Reshaping a nanobody against a DUF7662 domain

The starting design was a 116-residue nanobody modelled against the strands and adjoining loops of a DUF7662 domain-containing protein from Caulobacteraceae. Every structure and binding outcome here was computed, and none was measured.

Target: MSKYDPLLTYLKRQKTDALELSFREIENLIGYLLPNKAGQPGWWAEADGDAPARAVQQRAWRDAGYSARLLPCHDRVAFQRRSV

Starting nanobody: QVQLQESGGGLVQAGGSLRLSCVASGRTISNDLMVWFRQAPGKERKFVAAIFGGSTMYAESVKGRFTISRDNAKNTVHLQMNSLKPEDTAVYYCHSENFARRENYWGKGTQVTVSS

Predicted starting complex, target first:
Amino acid sequence: MSKYDPLLTYLKRQKTDALELSFREIENLIGYLLPNKAGQPGWWAEADGDAPARAVQQRAWRDAGYSARLLPCHDRVAFQRRSV
Amino acid sequence: QVQLQESGGGLVQAGGSLRLSCVASGRTISNDLMVWFRQAPGKERKFVAAIFGGSTMYAESVKGRFTISRDNAKNTVHLQMNSLKPEDTAVYYCHSENFARRENYWGKGTQVTVSS
Repeated sequence: MSKYDPLLTYLKRQKTDALELSFREIENLIGYLLPNKAGQPGWWAEADGDAPARAVQQRAWRDAGYSARLLPCHDRVAFQRRSV
Repeated sequence: QVQLQESGGGLVQAGGSLRLSCVASGRTISNDLMVWFRQAPGKERKFVAAIFGGSTMYAESVKGRFTISRDNAKNTVHLQMNSLKPEDTAVYYCHSENFARRENYWGKGTQVTVSS
């Protein structure tokens, strides 16, 4: 069980291929503040390949079928559904 | 394959307006992060404006003067540039990112020159 599970649940319910959430919206969903590292693009970006060690937060959008990207405004995150 | 074609640049007097277009072919851009960058002579390429879904984002130097928009039916992104200043002189580039597929595409650029 991860503190990011509410984000996973939210994203699983989405019917759109693309959406965005502000940091505030994500924090409201999960009930916790995002860490300072969330301001860095790498915190959202998926690691390449099938590396076994994944950050726990990345499972929240990966398991919902999305990739994430910190937007240029640095306080909003884009989610894009992966092509199957 | 995938191509981005910018148009609408040119020479304009300070205070004038231009409308840039970026037409994509070879893929649908409706779900992409679409970005305008600009590069002045001797300087690094800099962020101007972006659109993703319904959200738009602007560099502080252009906020209130420039408007980015997307026409999904025409697979086109626009940059409306009003109240142009000599400092806006640059080559403007359209960039398309599908970060889920790790695909990035650049246009060839269109020159904008603002005379005083």

Residues are numbered sequentially along each chain, not by an antibody scheme. In the binder's third binding loop, CDR3, Phe99 lay across two target strands and Ala100 rested against target Gln80 and Arg82, while Glu97 and Arg102 formed salt bridges with target Arg69 and Asp48, respectively. CDR2 set Phe52, Ser55 and Met57 along a surface running from target Ala18 to Cys73. Asn31 and Leu33 of CDR1 and the framework's Phe47 completed the binder's footprint. Each mutant was made from the running best, initially this design, and compared with it.

F52L, compared with the running best, was predicted to reduce affinity for the target. The binder's Phe52 had rested against target Ala18, Leu19 and Ala78. Leucine kept the alanines but lost Leu19, and binder Leu33 slipped off target Arg69. A branched side chain probably covered this hydrophobic patch less well than a broad ring.

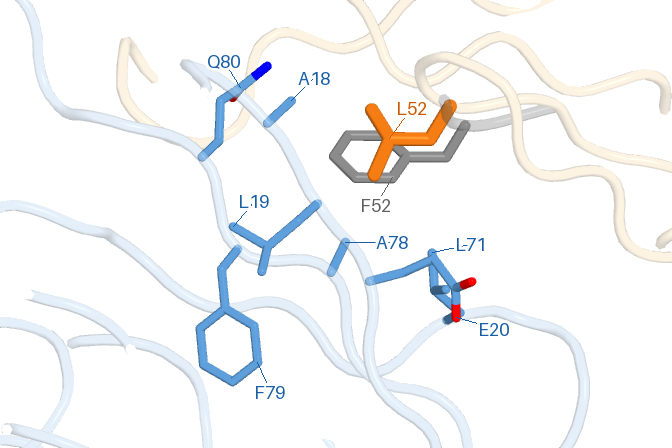
F52L near target Ala18, Leu19 and Ala78, with the old side chain gray, the new one orange and target residues blue. Each close-up shows one of several predicted models, with close polar atoms joined by dashes; only those that persist from model to model count as bonds in the text.

The M57W mutant showed poorer predicted binding. Tryptophan retained methionine's contacts with target Leu71 and Cys73 and also reached Glu20, while binder Phe47 and Phe52 picked up contacts of their own. These additions did not explain the decline.

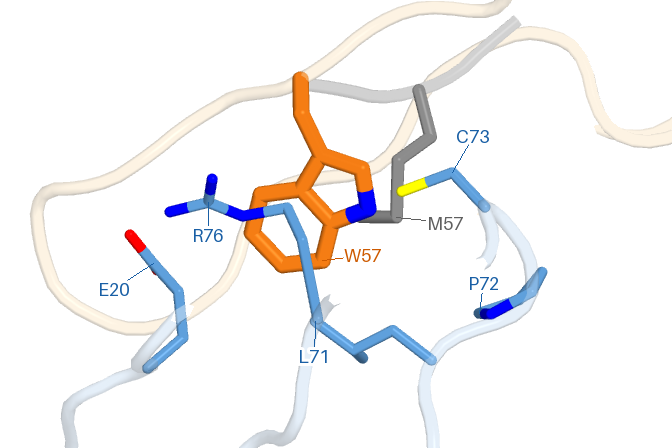
M57W beside target Glu20, Leu71 and Cys73.

The modelled grip of the F99R mutant loosened sharply. The binder's Phe99 had spanned target Ser67 to Arg69 and Ala78 to Gln80. Arginine found a hydrogen bond to the backbone of target Ala68, but gave up Ala78 and Phe79 and brought its positive charge close to Arg69. Lost packing probably hurt, with repulsion perhaps adding to the cost.

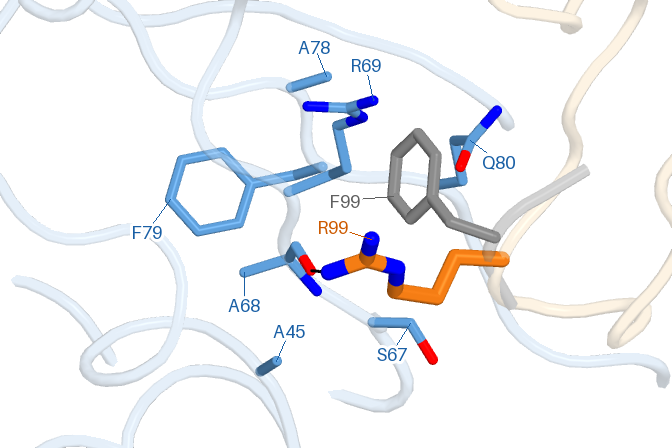
F99R among target Ala68, Arg69, Ala78 and Phe79.

In the N98S mutant, the binder's predicted hold was essentially unchanged. Asn98 in CDR3 had only grazed target Gln80, whereas serine made a hydrogen bond to it. Such a bond may gain little when water can serve as a partner instead, and the swap was not kept.

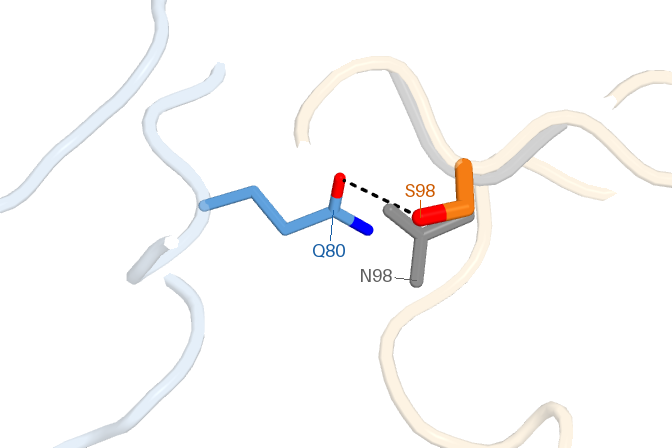
N98S next to target Gln80.

E97W was predicted to reduce affinity greatly. The binder's Glu97 had leaned against target Arg69 and paired with its charge. With tryptophan, the nanobody could not be placed reliably, so there were no new contacts to interpret. Either the missing charge or the added bulk could have been responsible.

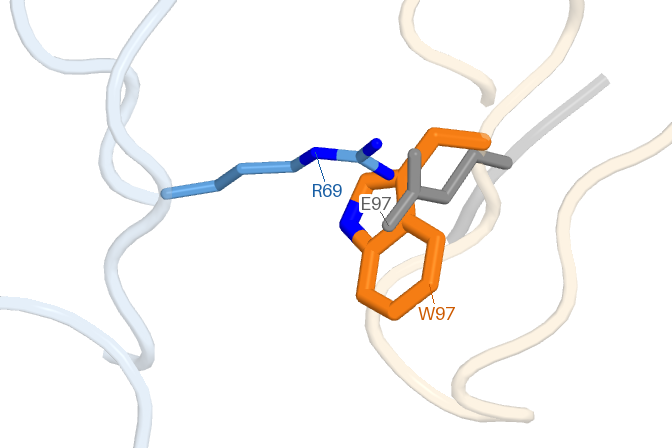
E97W with target Arg69.

The S55G mutant showed about the same predicted binding. The binder's Ser55 had hydrogen-bonded to target Glu20, which glycine hardly reached, while binder Phe52 gained contact with target Phe79 and Gln80. The serine's bond seemed dispensable or easily offset. The starting design remained the running best.

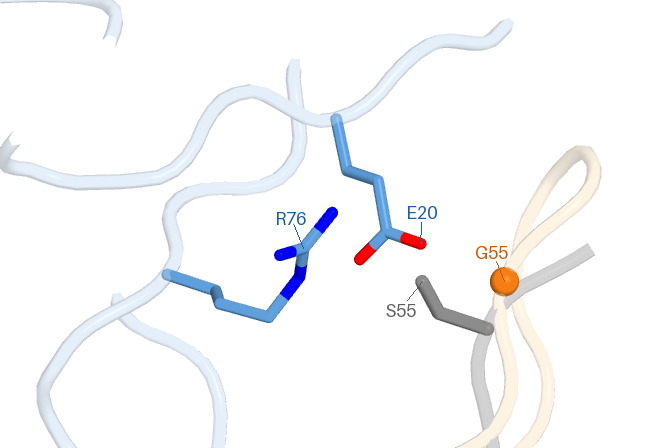
S55G near target Glu20 and Arg76.

The computed grip of the M57Q mutant tightened. Glutamine preserved methionine's contacts with target Leu71 and Cys73 and added hydrogen bonds to Asp75 and the Cys73 backbone. Nearby, binder Ala50 met target Pro72, and binder Ser55 moved its hydrogen bond from target Glu20 to Arg76. A slender side chain with a polar tip apparently suited this target loop, which offered both carbon surface and bonding partners. This mutant became the running best.

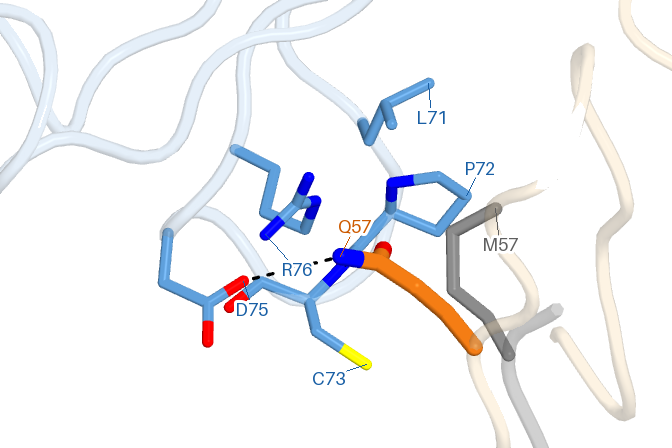
M57Q beside target Leu71, Cys73 and Asp75.

In the N31T mutant, the binder's modelled hold stayed about the same. This CDR1 position bonded to target Gln80 through a backbone hydrogen bond, which survived the change of side chain. Threonine also touched target Ala18, to no clear benefit, and was not carried forward.

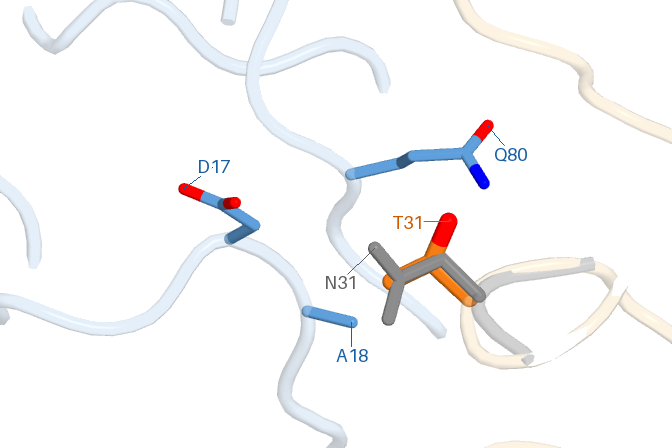
N31T with target Asp17, Ala18 and Gln80.

S55W, compared with the running best, was predicted to lower affinity. Tryptophan traded serine's hydrogen bond to target Arg76 for a broad contact across Glu20, Leu71, Pro72, Cys73 and Arg76. Meanwhile, binder Phe47 and Ala50 lost target Pro72, and binder Gln57 lost target Leu71. The large ring seemed to take its space at its neighbours' expense.

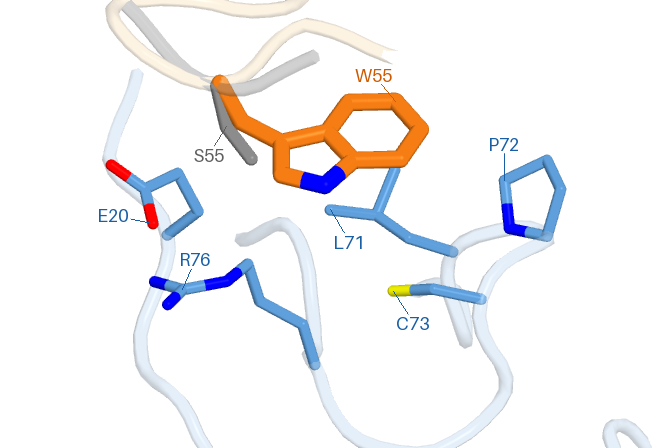
S55W among target Glu20, Leu71, Pro72, Cys73 and Arg76.

The A100W mutant showed far poorer predicted binding. The binder's Ala100 had nestled against target Gln80 and Arg82, with a backbone hydrogen bond to Gln80. No dependable arrangement of the complex emerged with tryptophan, suggesting that this close approach left little room for a ring.

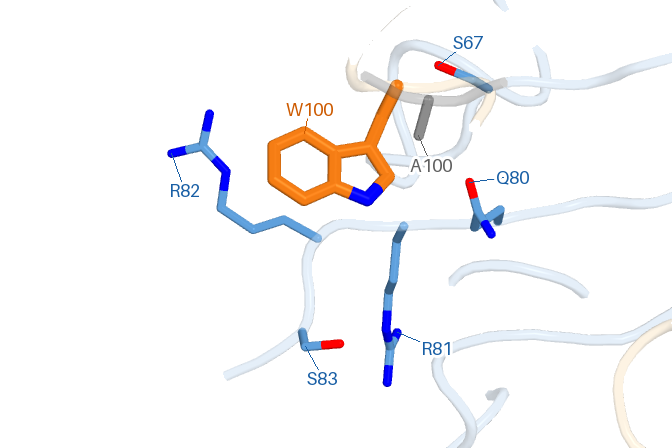
A100W near target Gln80, Arg81 and Arg82.

The predicted grip of the F99L mutant loosened greatly. Leucine still touched target Arg69, Ala78 and Gln80 and kept the backbone hydrogen bond, but lost Ser67, Ala68 and Phe79. Binder Gln57 also lost its bond to target Asp75. Hydrophobic character alone seemed insufficient without the ring's reach across both strands.

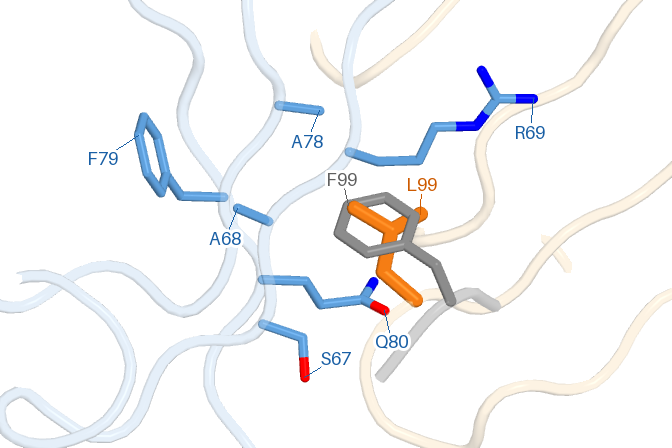
F99L with target Ser67 to Arg69 and Ala78 to Gln80.

In the G53L mutant, the binder's computed hold was stronger. Gly53 in CDR2 had merely brushed target Glu20. Leucine reached target Ala18 and Leu19, and the adjacent binder Phe52 gained contact with target Gln80. The new side chain probably covered nonpolar surface that glycine had left open. G53L joined M57Q in the running best.

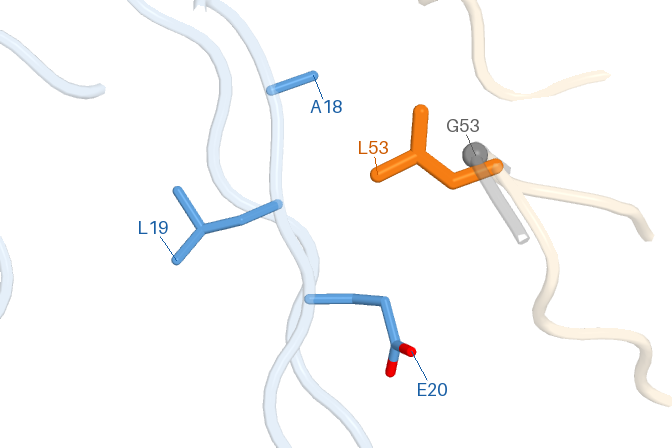
G53L beside target Ala18, Leu19 and Glu20.

F52L, now made alongside Leu53 and Gln57, was predicted to reduce affinity severely. In this running best, the binder's Phe52 touched target Leu19, Glu20, Leu71, Ala78 and Gln80, and with leucine no trustworthy placement was found. The penalty was larger than in the starting design, perhaps because the ring had become more central to the interface.

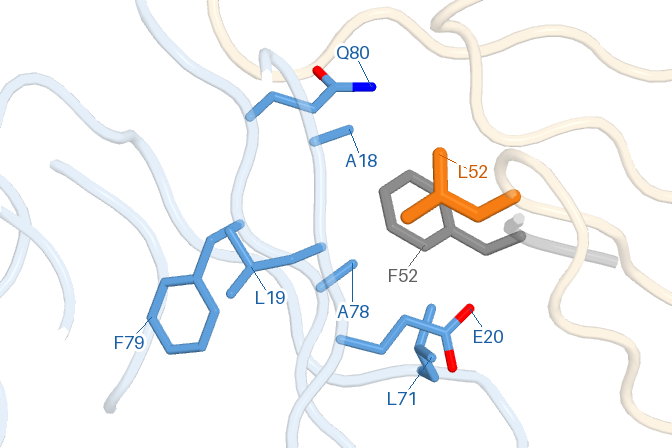
F52L among target Leu19, Glu20, Leu71, Ala78 and Gln80.

The R102L mutant showed poorer modelled binding. By this stage the binder's Arg102 formed its salt bridge with target Glu46 rather than Asp48. Leucine, shorter and uncharged, made no lasting contact with the target, consistent with this acidic loop favoring a long, positive partner.

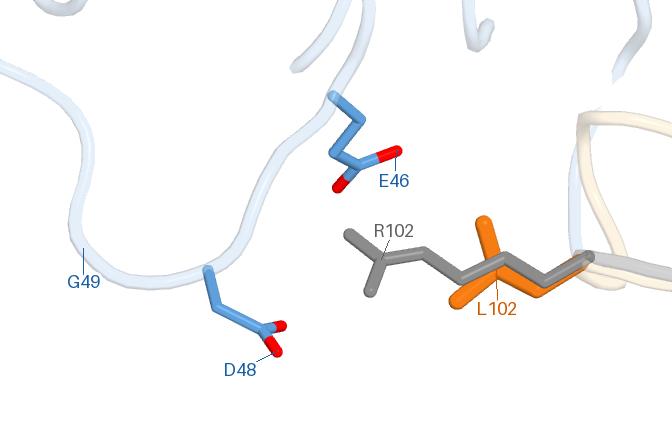
R102L near target Glu46 and Asp48.

The predicted grip of the F99Q mutant became much looser. Glutamine kept contact with target Ser67 and Arg69 and the backbone bond to Gln80, but no longer lay against Ala68 or the stretch from Ala78 to Gln80. The binder's CDR2 also lost its bonds to target Arg76 and Asp75. As with arginine and leucine, the likeliest cause was the absence of a flat surface bridging the strands.

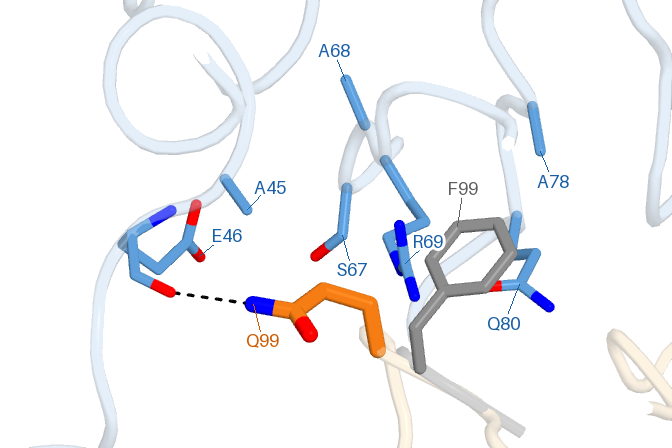
F99Q with target Ser67, Ala68, Arg69, Ala78 and Gln80.

In the A100Q mutant, the binder's hold was predicted to be far weaker. Glutamine retained alanine's contacts and added target Ser67 and Arg81, while binder Gln57 lost its bond to target Asp75. The contacts alone did not explain so large a drop, though together with A100W it suggested that this position needed to stay small.

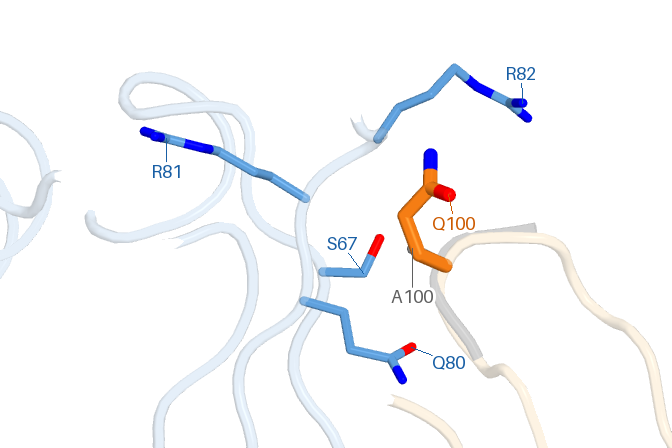
A100Q beside target Ser67, Gln80, Arg81 and Arg82.

S55G, repeated on the current running best, was predicted to preserve affinity. Glycine gave up serine's hydrogen bond to target Arg76 and most of its contact with Glu20. The bond between binder Gln57 and target Asp75 disappeared too, so that bond alone was unlikely to explain either the benefit of M57Q or the large drops elsewhere. Serine was retained.

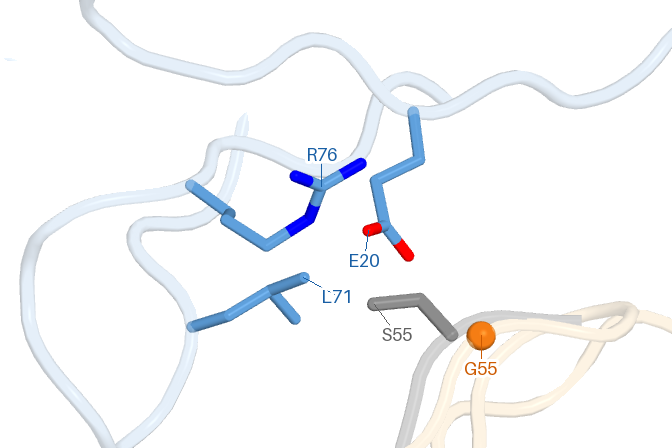
S55G with target Glu20, Leu71 and Arg76.

The best design overall carried M57Q and G53L, both in CDR2. It was predicted to bind far better than the starting nanobody, and its interface was modelled with confidence.

Final nanobody: QVQLQESGGGLVQAGGSLRLSCVASGRTISNDLMVWFRQAPGKERKFVAAIFLGSTQYAESVKGRFTISRDNAKNTVHLQMNSLKPEDTAVYYCHSENFARRENYWGKGTQVTVSS

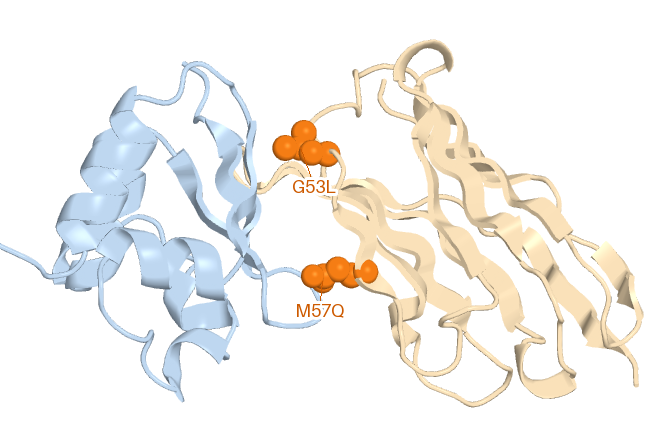
The whole final complex, with the target pale blue, the binder pale orange and the side chains changed by G53L and M57Q as orange spheres.

Taken together, the predictions favored a binder that laid two phenylalanines, Phe52 and Phe99, over the target's strands, with leucine a poor substitute for either. Around them, they favored a small residue at binder position 100, an acidic Glu97 facing target Arg69 and a basic Arg102 facing the target's acidic loop, although each charged position was tested with only one swap. The predicted gains came from a hydrophobic leucine at binder position 53, against target Ala18 and Leu19, and a slim, hydrogen-bonding glutamine at 57, against the target loop around Cys73.

Binder positions 31, 55 and 98 tolerated the small replacements tried. The changes to avoid were removing either ring, enlarging Ala100, replacing the salt-bridging residues with hydrophobic ones, and putting tryptophan at 55 or 57, where it touched more of the target yet lowered predicted affinity.